Biochemist: The target is a TNase-like domain-containing protein from Thermus, with this sequence: MRFRFGIVLAFLLLAKAQVPLPGPLYGPLRAKEFLPPNLVVLESGHRLLLGGVEFPHWGDGRYLQAQLRRRSLDPKAFAHRASESLLCVGRTEEEVYLELEPVEGQGFLAHLFVRQRESQEYLLDRPLFAYQGFSLDHLGLLWVRTGCAWAAPTGRYAGLLREAEEAARREGRGIWRP

The starting design is a 73-residue minibinder: SEMKEVIEKKEELRKKYTVKELKKNEEFKELVRKLMPLLVMKVVNGEDKDDEDAQEAKELLREIQKAFENSSQ

Predicted starting complex, target first:
């Protein structure tokens, strides 16, 4: 038991999420529109699926019910907090940098990065990505960490997304407010 | 009712302020917080085929979403 307990503890410590280097970044670009659950439309007109995040689908009650069911969330309790997701999405004013992550089969997931904002509330336990002499935030991680979106933890940032959602839950942020 | 009153106040504020100003307006944010639970429950409880209230709620939710996302210049 003691020997096995020590191994379990070491494994848990080794399970902390790694911070990957992003792939090539394209930009600066601007987003024109964000649509639930995970679509971004760029000012260029390109439509991309955001990786690792999922917004509540306000325009589709069956989809929204399925989202809540998968997360064991009561629809009535969630409805009380629903505005928090809408109130924190609003990055159409900012320049973004785009990473395209290939997925199995044919396609890509989009990851958006922004320069660290002066007025942004600090998230001390979030990773910062160095890029050409300045720091970037990964928008999906930021959205999940602030409780604006749920983690859909797949791809390169899955471990970080899980940790970000756990922190948002513990701190009662956004969607996770008591 | 309460929903009507909240909607009317929201539209009054929207006429007075730009989208960028509305995103920072604490009074407007509070109105959205009051309105969202009503709209979400109509969407979640709406039936598939002919629920006009649910359809109206979906449209209003989209308008609210646009007000916060499409704050372009």
């Amino acid at each position: 038991m003691r020997f096995r307990f020590g191994i379990v503890l070491a494994f848990l410590l080794l399970a902390k999420a790694q911070v990957p280097l992003p792939g090539p970044l394209y930009g600066p670009l601007r987003a024109k529109e964000f649509l639930p659950p995970n679509l971004v439309v760029l000012e260029s007109g390109h439509r991309l699926l955001l990786g690792g995040v999922e917004f509540p689908h306000w325009g589709d009650g069956r989809y929204l019910q399925a989202q809540l069911r998968r997360r064991s969330l009561d629809p009535k309790a969630f409805a009380h907090r629903a505005s928090e997701s809408l109130l924190c999405v609003g990055r159409t004013e900012e320049e973004v940098y785009l990473e395209l992550e290939p997925v199995e089969g044919q396609g890509f997931l989009a990851h958006l990065f922004v320069r660290q904002r002066e007025s942004q509330e600090y998230l001390l336990d979030r990773p910062l990505f160095a890029y050409q002499g300045f720091s970037l935030d990964h928008l999906g991680l930021l959205w999940v960490r602030t409780g604006c979106a749920w983690a859909a933890p797949t791809g390169r940032y899955a471990g970080l997304l899980r940790e970000a959602e756990e922190a948002a839950r513990r701190e009662g942020r956004g969607i996770w407010r008591p | 009712s309460e929903m009507k009153e909240v909607i009317e106040k929201k539209e009054e504020l929207r006429k007075k302020y730009t989208v960028k100003e509305l995103k920072k307006n604490e009074e407007f944010k509070e109105l959205v917080r009051k309105l969202m639970p009503l709209l979400v429950m109509k969407v979640v409880n709406g039936e598939d085929k002919d629920d006009e209230d649910a359809q109206e709620a979906k449209e209003l939710l989209r308008e609210i979403q646009k007000a916060f996302e499409n704050s372009s210049q």

What does the site look like?

Structural biologist: It spans target helices bearing Leu64, Ala79, Glu84, Leu86 and Leu87, a strand with Glu33 and Phe34, and loops around Trp58 and Thr92. Every structure and every effect on binding here comes from computation, with no experiment behind it.

Biochemist: The first round changes binder methionine 36 to arginine and leucine 61 to isoleucine. Is that likely to hurt the interaction?

Structural biologist: Yes, it is predicted to hurt. Neither the starting design nor this variant can be placed reliably on the target, so contacts cannot explain why. The start remains the running best.

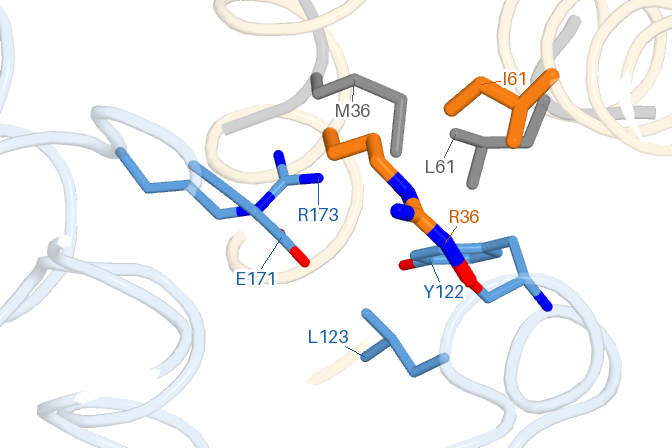
Methionine 36 to arginine and leucine 61 to isoleucine, with the old binder laid onto the new pose: old side chains gray, new ones orange, and target Tyr122, Leu123, Glu171 and Arg173 blue. In every panel, a dashed line is a polar contact in that particular model; the text goes by what most predictions agree on, which may be fewer bonds.

Biochemist: Is changing binder valine 40 to leucine and valine 43 to isoleucine likely to be harmful?

Structural biologist: Yes, predicted binding falls. Both side chains grow a little, but the binder's placement is still uncertain and offers no explanation. Neither substitution is kept.

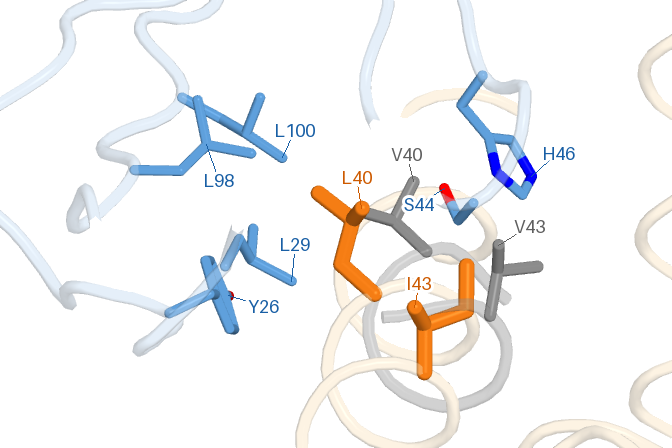
Valine 40 to leucine and valine 43 to isoleucine, with the old binder laid onto the new pose near target Tyr26, Leu29, His46 and Leu98.

Biochemist: Does binder glutamate 69 to leucine weaken binding?

Structural biologist: No, it greatly strengthens predicted binding. The binder now adopts a well-defined pose, with Leu69 in its fourth helix resting against target Phe34. I infer that a nonpolar side chain suits this aromatic neighbor better than a carboxylate, which is costly to remove from water. This becomes the running best.

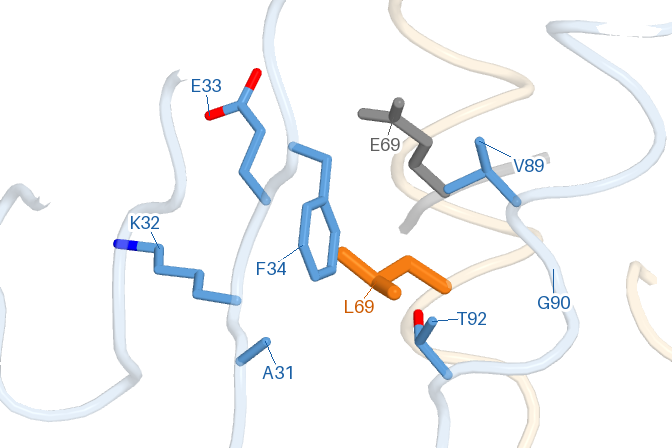
Glutamate 69 to leucine, with target Glu33, Phe34, Val89, Gly90 and Thr92.

Biochemist: What does changing binder valine 43 to phenylalanine and asparagine 70 to glutamate do?

Structural biologist: It sharply weakens modelled binding. Val43, in the binder's third helix, sits against target Trp58 and Asp60, while binder Asn70 only grazes target Ala31 and Lys32. With both changed, no reliable pose remains. The ring may be too bulky there, but I cannot separate its effect from the new charge. Both are dropped.

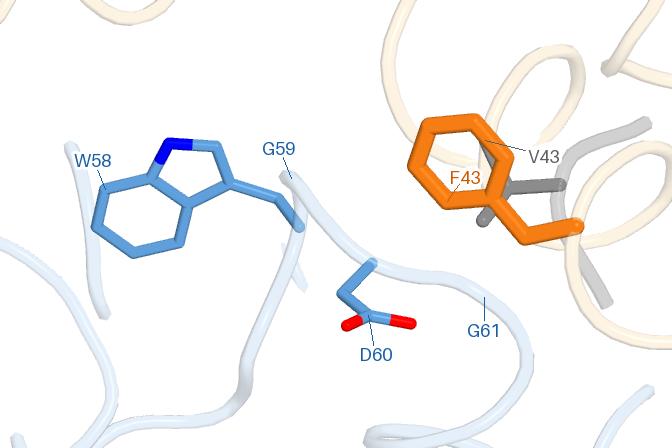
Valine 43 to phenylalanine, with target Trp58, Gly59, Asp60 and Gly61.

Biochemist: How does binder leucine 61 to isoleucine, on its own, rank against the running best?

Structural biologist: About level in predicted binding. Either isomer reaches from the fourth helix to target Trp58 and Leu86, suggesting that this hydrophobic patch tolerates different branching. Elsewhere, binder Val40 picks up target Phe78, while binder Lys58 stops leaning on target Gly59. Leu61 stays.

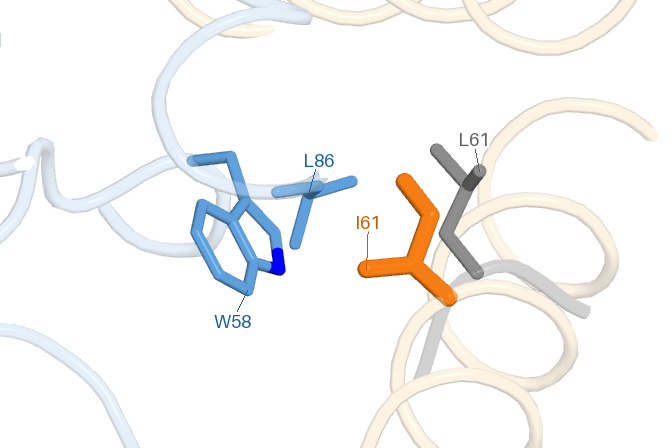
Leucine 61 to isoleucine, with target Trp58 and Leu86.

Biochemist: Consider binder methionine 41 to leucine. Does it raise, lower or preserve binding?

Structural biologist: It is expected to preserve it. Both nonpolar side chains lie against target Lys76 and Ala79 from the third helix. Binder Lys58 gains a hydrogen bond to the backbone of target Gly59, and binder Val44 loses its packing against target Gln65, perhaps an even trade. The running best keeps Met41.

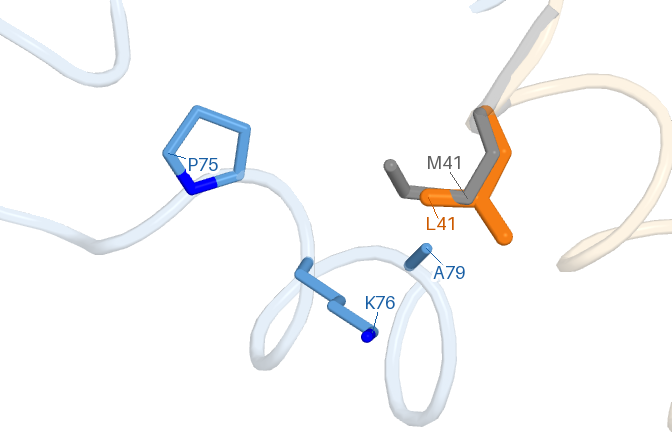
Methionine 41 to leucine, with target Pro75, Lys76 and Ala79.

Biochemist: Would changing binder arginine 33 to leucine and leucine 61 to phenylalanine hurt the interaction?

Structural biologist: Yes, the prediction is weaker binding. Arg33, in the binder's third helix, forms a salt bridge with target Glu84 and rests on Leu87, though it lies near the target's similarly charged Arg177. Leucine there merely brushes target Ser83 and Leu87. Binder Phe61 keeps target Leu86 but gives up Trp58. Losing either the salt bridge or the tryptophan contact could account for the decline, and neither substitution is kept.

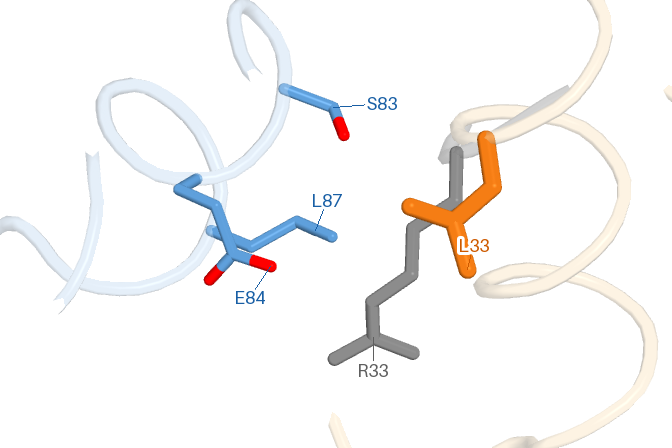
Arginine 33 to leucine, with target Ser83, Glu84 and Leu87.

Biochemist: Are binder valine 40 to proline and asparagine 45 to glutamine likely to be harmful together?

Structural biologist: Yes, severely so in the prediction. Binder Val40 touches target Ala79, whereas binder Asn45 has no consistent partner, and the variant no longer settles into a dependable pose. Proline lacks the backbone amide hydrogen that a helix uses, so it may distort the third helix, although this round does not isolate it. The pair is discarded.

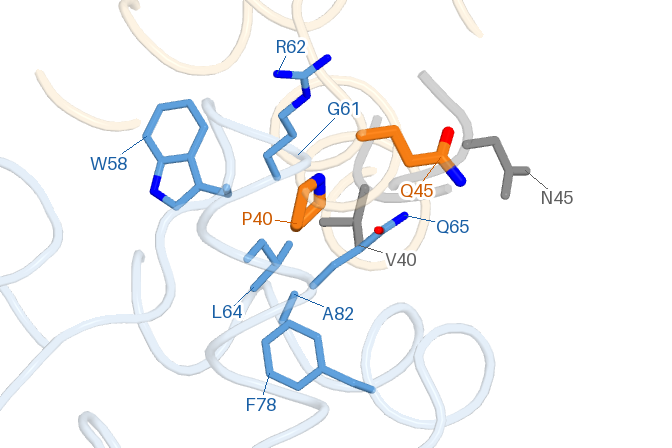
Valine 40 to proline and asparagine 45 to glutamine, with the variant laid onto the earlier pose near target Trp58, Leu64, Gln65 and Phe78.

Biochemist: Does changing binder proline 37 to alanine and lysine 66 to arginine weaken binding?

Structural biologist: No, computed binding becomes much stronger. In the binder's fourth helix, Lys66 simply touches target Glu33, while Arg66 adds a salt bridge to it. In the third, Pro37 sits against target Ala79 and His80, while Ala37 only skims Ala79.

Their neighbors adjust too. Binder Met36 trades target Leu86 for Ala79, binder Val40 gains target Pro75 and Phe78, and binder Met41 leaves target Lys76 and Ala79. A more regular helix, the salt bridge or both may be responsible. Both substitutions enter the running best.

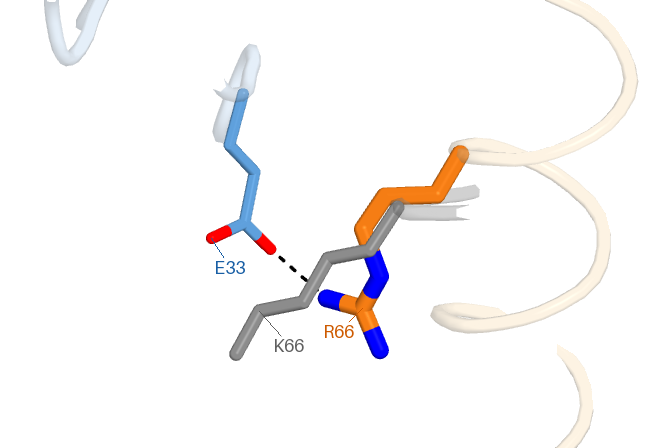
Lysine 66 to arginine, with target Glu33.

Biochemist: Where does a variant with binder lysine 29 to arginine and lysine 58 to alanine rank?

Structural biologist: Roughly level with the running best in modelled binding. Binder Arg29 keeps the lysine's contact with target Leu87 but brings its positive charge near target Arg177. Binder Ala58 gives up the packing and hydrogen bond at target Gly59 and hardly reaches Trp58. Binder Leu69 and Asn70 also lose hydrogen bonds to target Thr92. The contacts do not explain why these losses cost so little. Both lysines stay.

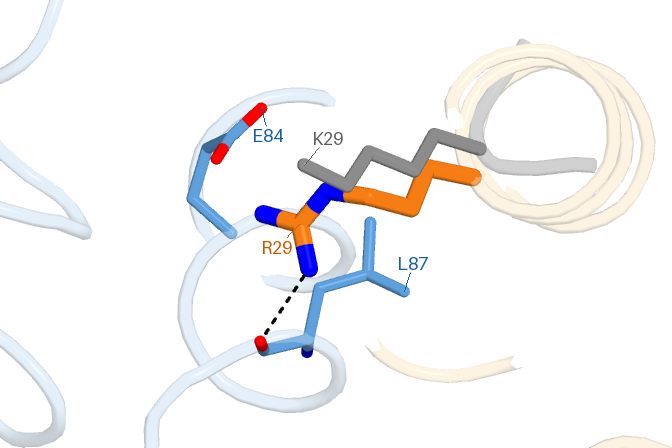
Lysine 29 to arginine, with target Glu84 and Leu87.

Biochemist: Consider binder lysine 58 to tyrosine with leucine 69 to aspartate. Does binding rise, fall or hold?

Structural biologist: It is predicted to fall steeply, and the pose changes. In the running best, binder Lys58 engages target Gly59, while binder Leu69 now lies on target Gly90 and makes backbone hydrogen bonds with Arg91 and Thr92. In the variant, Tyr58 meets target Pro102 and Phe108, and Asp69 scarcely touches target Leu21. That fits the earlier hint that an acid is unwelcome at position 69, though the tyrosine may contribute. Neither is carried forward.

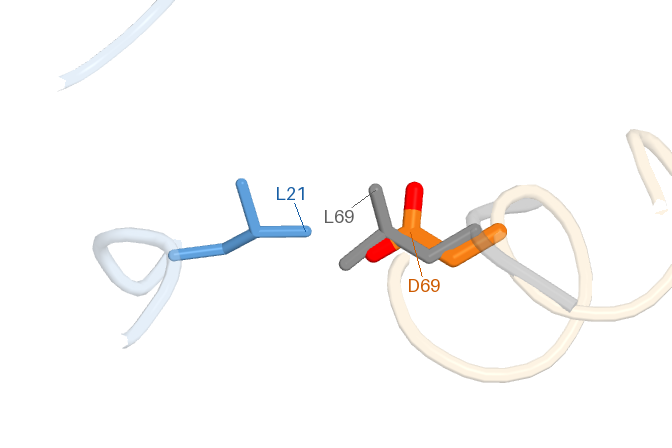
Leucine 69 to aspartate, with the old binder laid onto the new pose near target Leu21.

Biochemist: Is binder asparagine 70 to lysine likely to hurt the interaction?

Structural biologist: No, the computed interaction stays about the same. The asparagine's hydrogen bond to target Thr92 gives way to lysine packing against target Glu93, so that bond appears replaceable. The running best is unchanged.

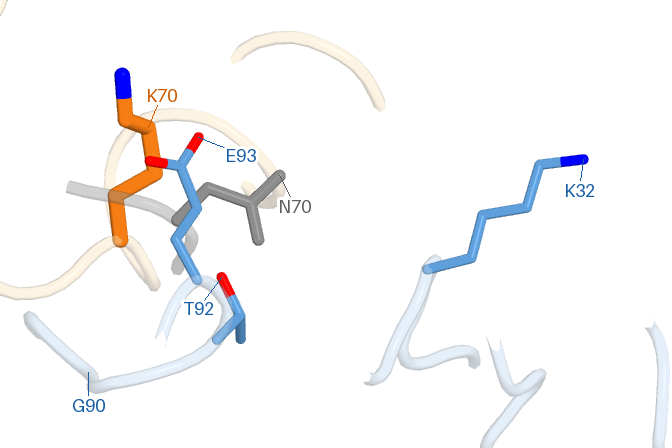
Asparagine 70 to lysine, with target Lys32, Gly90, Thr92 and Glu93.

Biochemist: Is it harmful to change binder lysine 10 to leucine and lysine 29 to leucine?

Structural biologist: No, it is predicted to be beneficial. Position 10, in the first helix, has no lasting target contact before or after. Position 29, in the third, meets target Leu87 either way, and leucine may be the better hydrophobic partner. That is only an inference, since the substitutions come together. Binder Leu69 loses a backbone hydrogen bond with target Thr92, yet this variant becomes the running best.

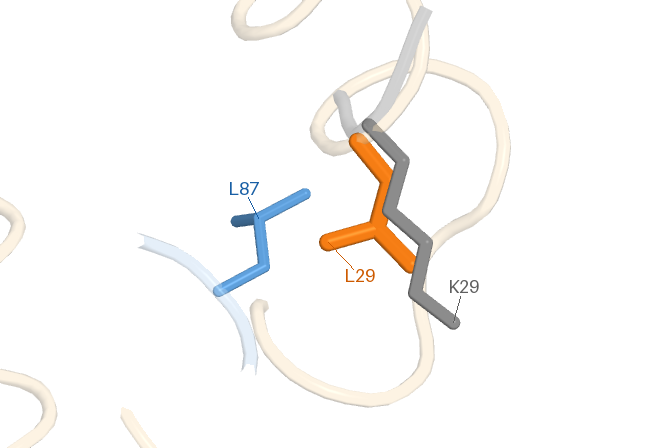
Lysine 29 to leucine, with target Leu87.

Biochemist: What do binder methionine 36 to tyrosine and phenylalanine 68 to valine do to binding?

Structural biologist: They weaken it greatly in the prediction. Binder Met36 nestles among target Trp58, Ala79, Ala82 and Ser83, and tyrosine exchanges the Ala79 contact for Leu86. Binder Phe68 rests on target Leu87, but the smaller valine finds no steady partner.

Binder Leu29 and Val32 also lose target Leu87, and binder Val40 loses target Pro75, although binder Met41 regains target Lys76 and Ala79. The hydrophobic cluster around target Leu87 seems to come apart, through either substitution or both. Neither is kept.

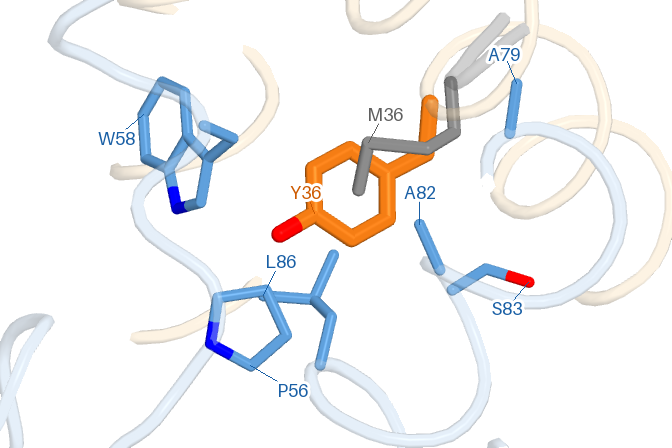
Methionine 36 to tyrosine, with target Trp58, Ala79, Ala82, Ser83 and Leu86.

Biochemist: How should binder glutamate 47 to glycine with leucine 69 to phenylalanine rank against the running best?

Structural biologist: About level in expected binding. Position 47 lies in a binder loop and holds no regular target contact in either form. Binder Leu69 lies against target Gly90 and Thr92, whereas phenylalanine reaches target Phe34, Phe55 and Trp143 and makes a backbone hydrogen bond to Thr92. Why those aromatic contacts bring no net gain is unclear, and the running best stands.

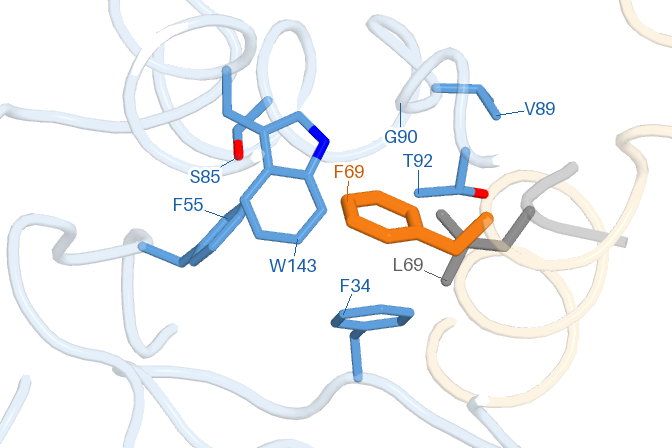
Leucine 69 to phenylalanine, with target Phe34, Phe55, Gly90, Thr92 and Trp143.

Biochemist: Which design is best overall?

Structural biologist: The one combining lysine 10 to leucine, lysine 29 to leucine, proline 37 to alanine, lysine 66 to arginine and glutamate 69 to leucine: SEMKEVIEKLEELRKKYTVKELKKNEEFLELVRKLMALLVMKVVNGEDKDDEDAQEAKELLREIQRAFLNSSQ

Its predicted binding is far better than the start's, and its interface is modelled with confidence.

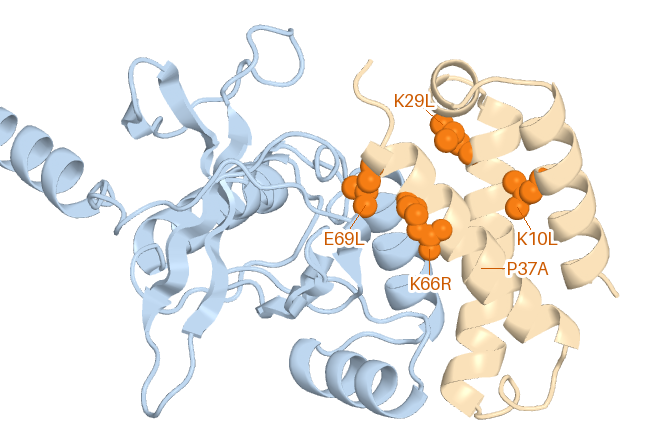
The whole final complex, with the target pale blue, the binder pale orange and the side chains that differ from the start as orange spheres.

Biochemist: So what does this target want from a binder?

Structural biologist: The predictions favor a largely hydrophobic face across the third and fourth helices. Binder Leu29, Val32 and Phe68 gather around target Leu87, and binder Met36, Leu39 and Leu61 cover target Trp58. The binder's compact valines at 40, 43 and 44 meet the target surface around Leu64, Pro75 and Phe78. Arginines supply complementary charge, with binder Arg33 pairing with target Glu84, and binder Arg62 and Arg66 with target Glu33.

The clearest single preference is for leucine over glutamate at binder position 69, where phenylalanine also appears acceptable. Isoleucine at 61, leucine at 41 and lysine at 70 are tolerated. With less certainty, because these substitutions come in pairs, the predictions favor avoiding aspartate at 69, proline at 37 or 40, aromatic rings at 36 or 43, and the loss of Arg33 or Phe68.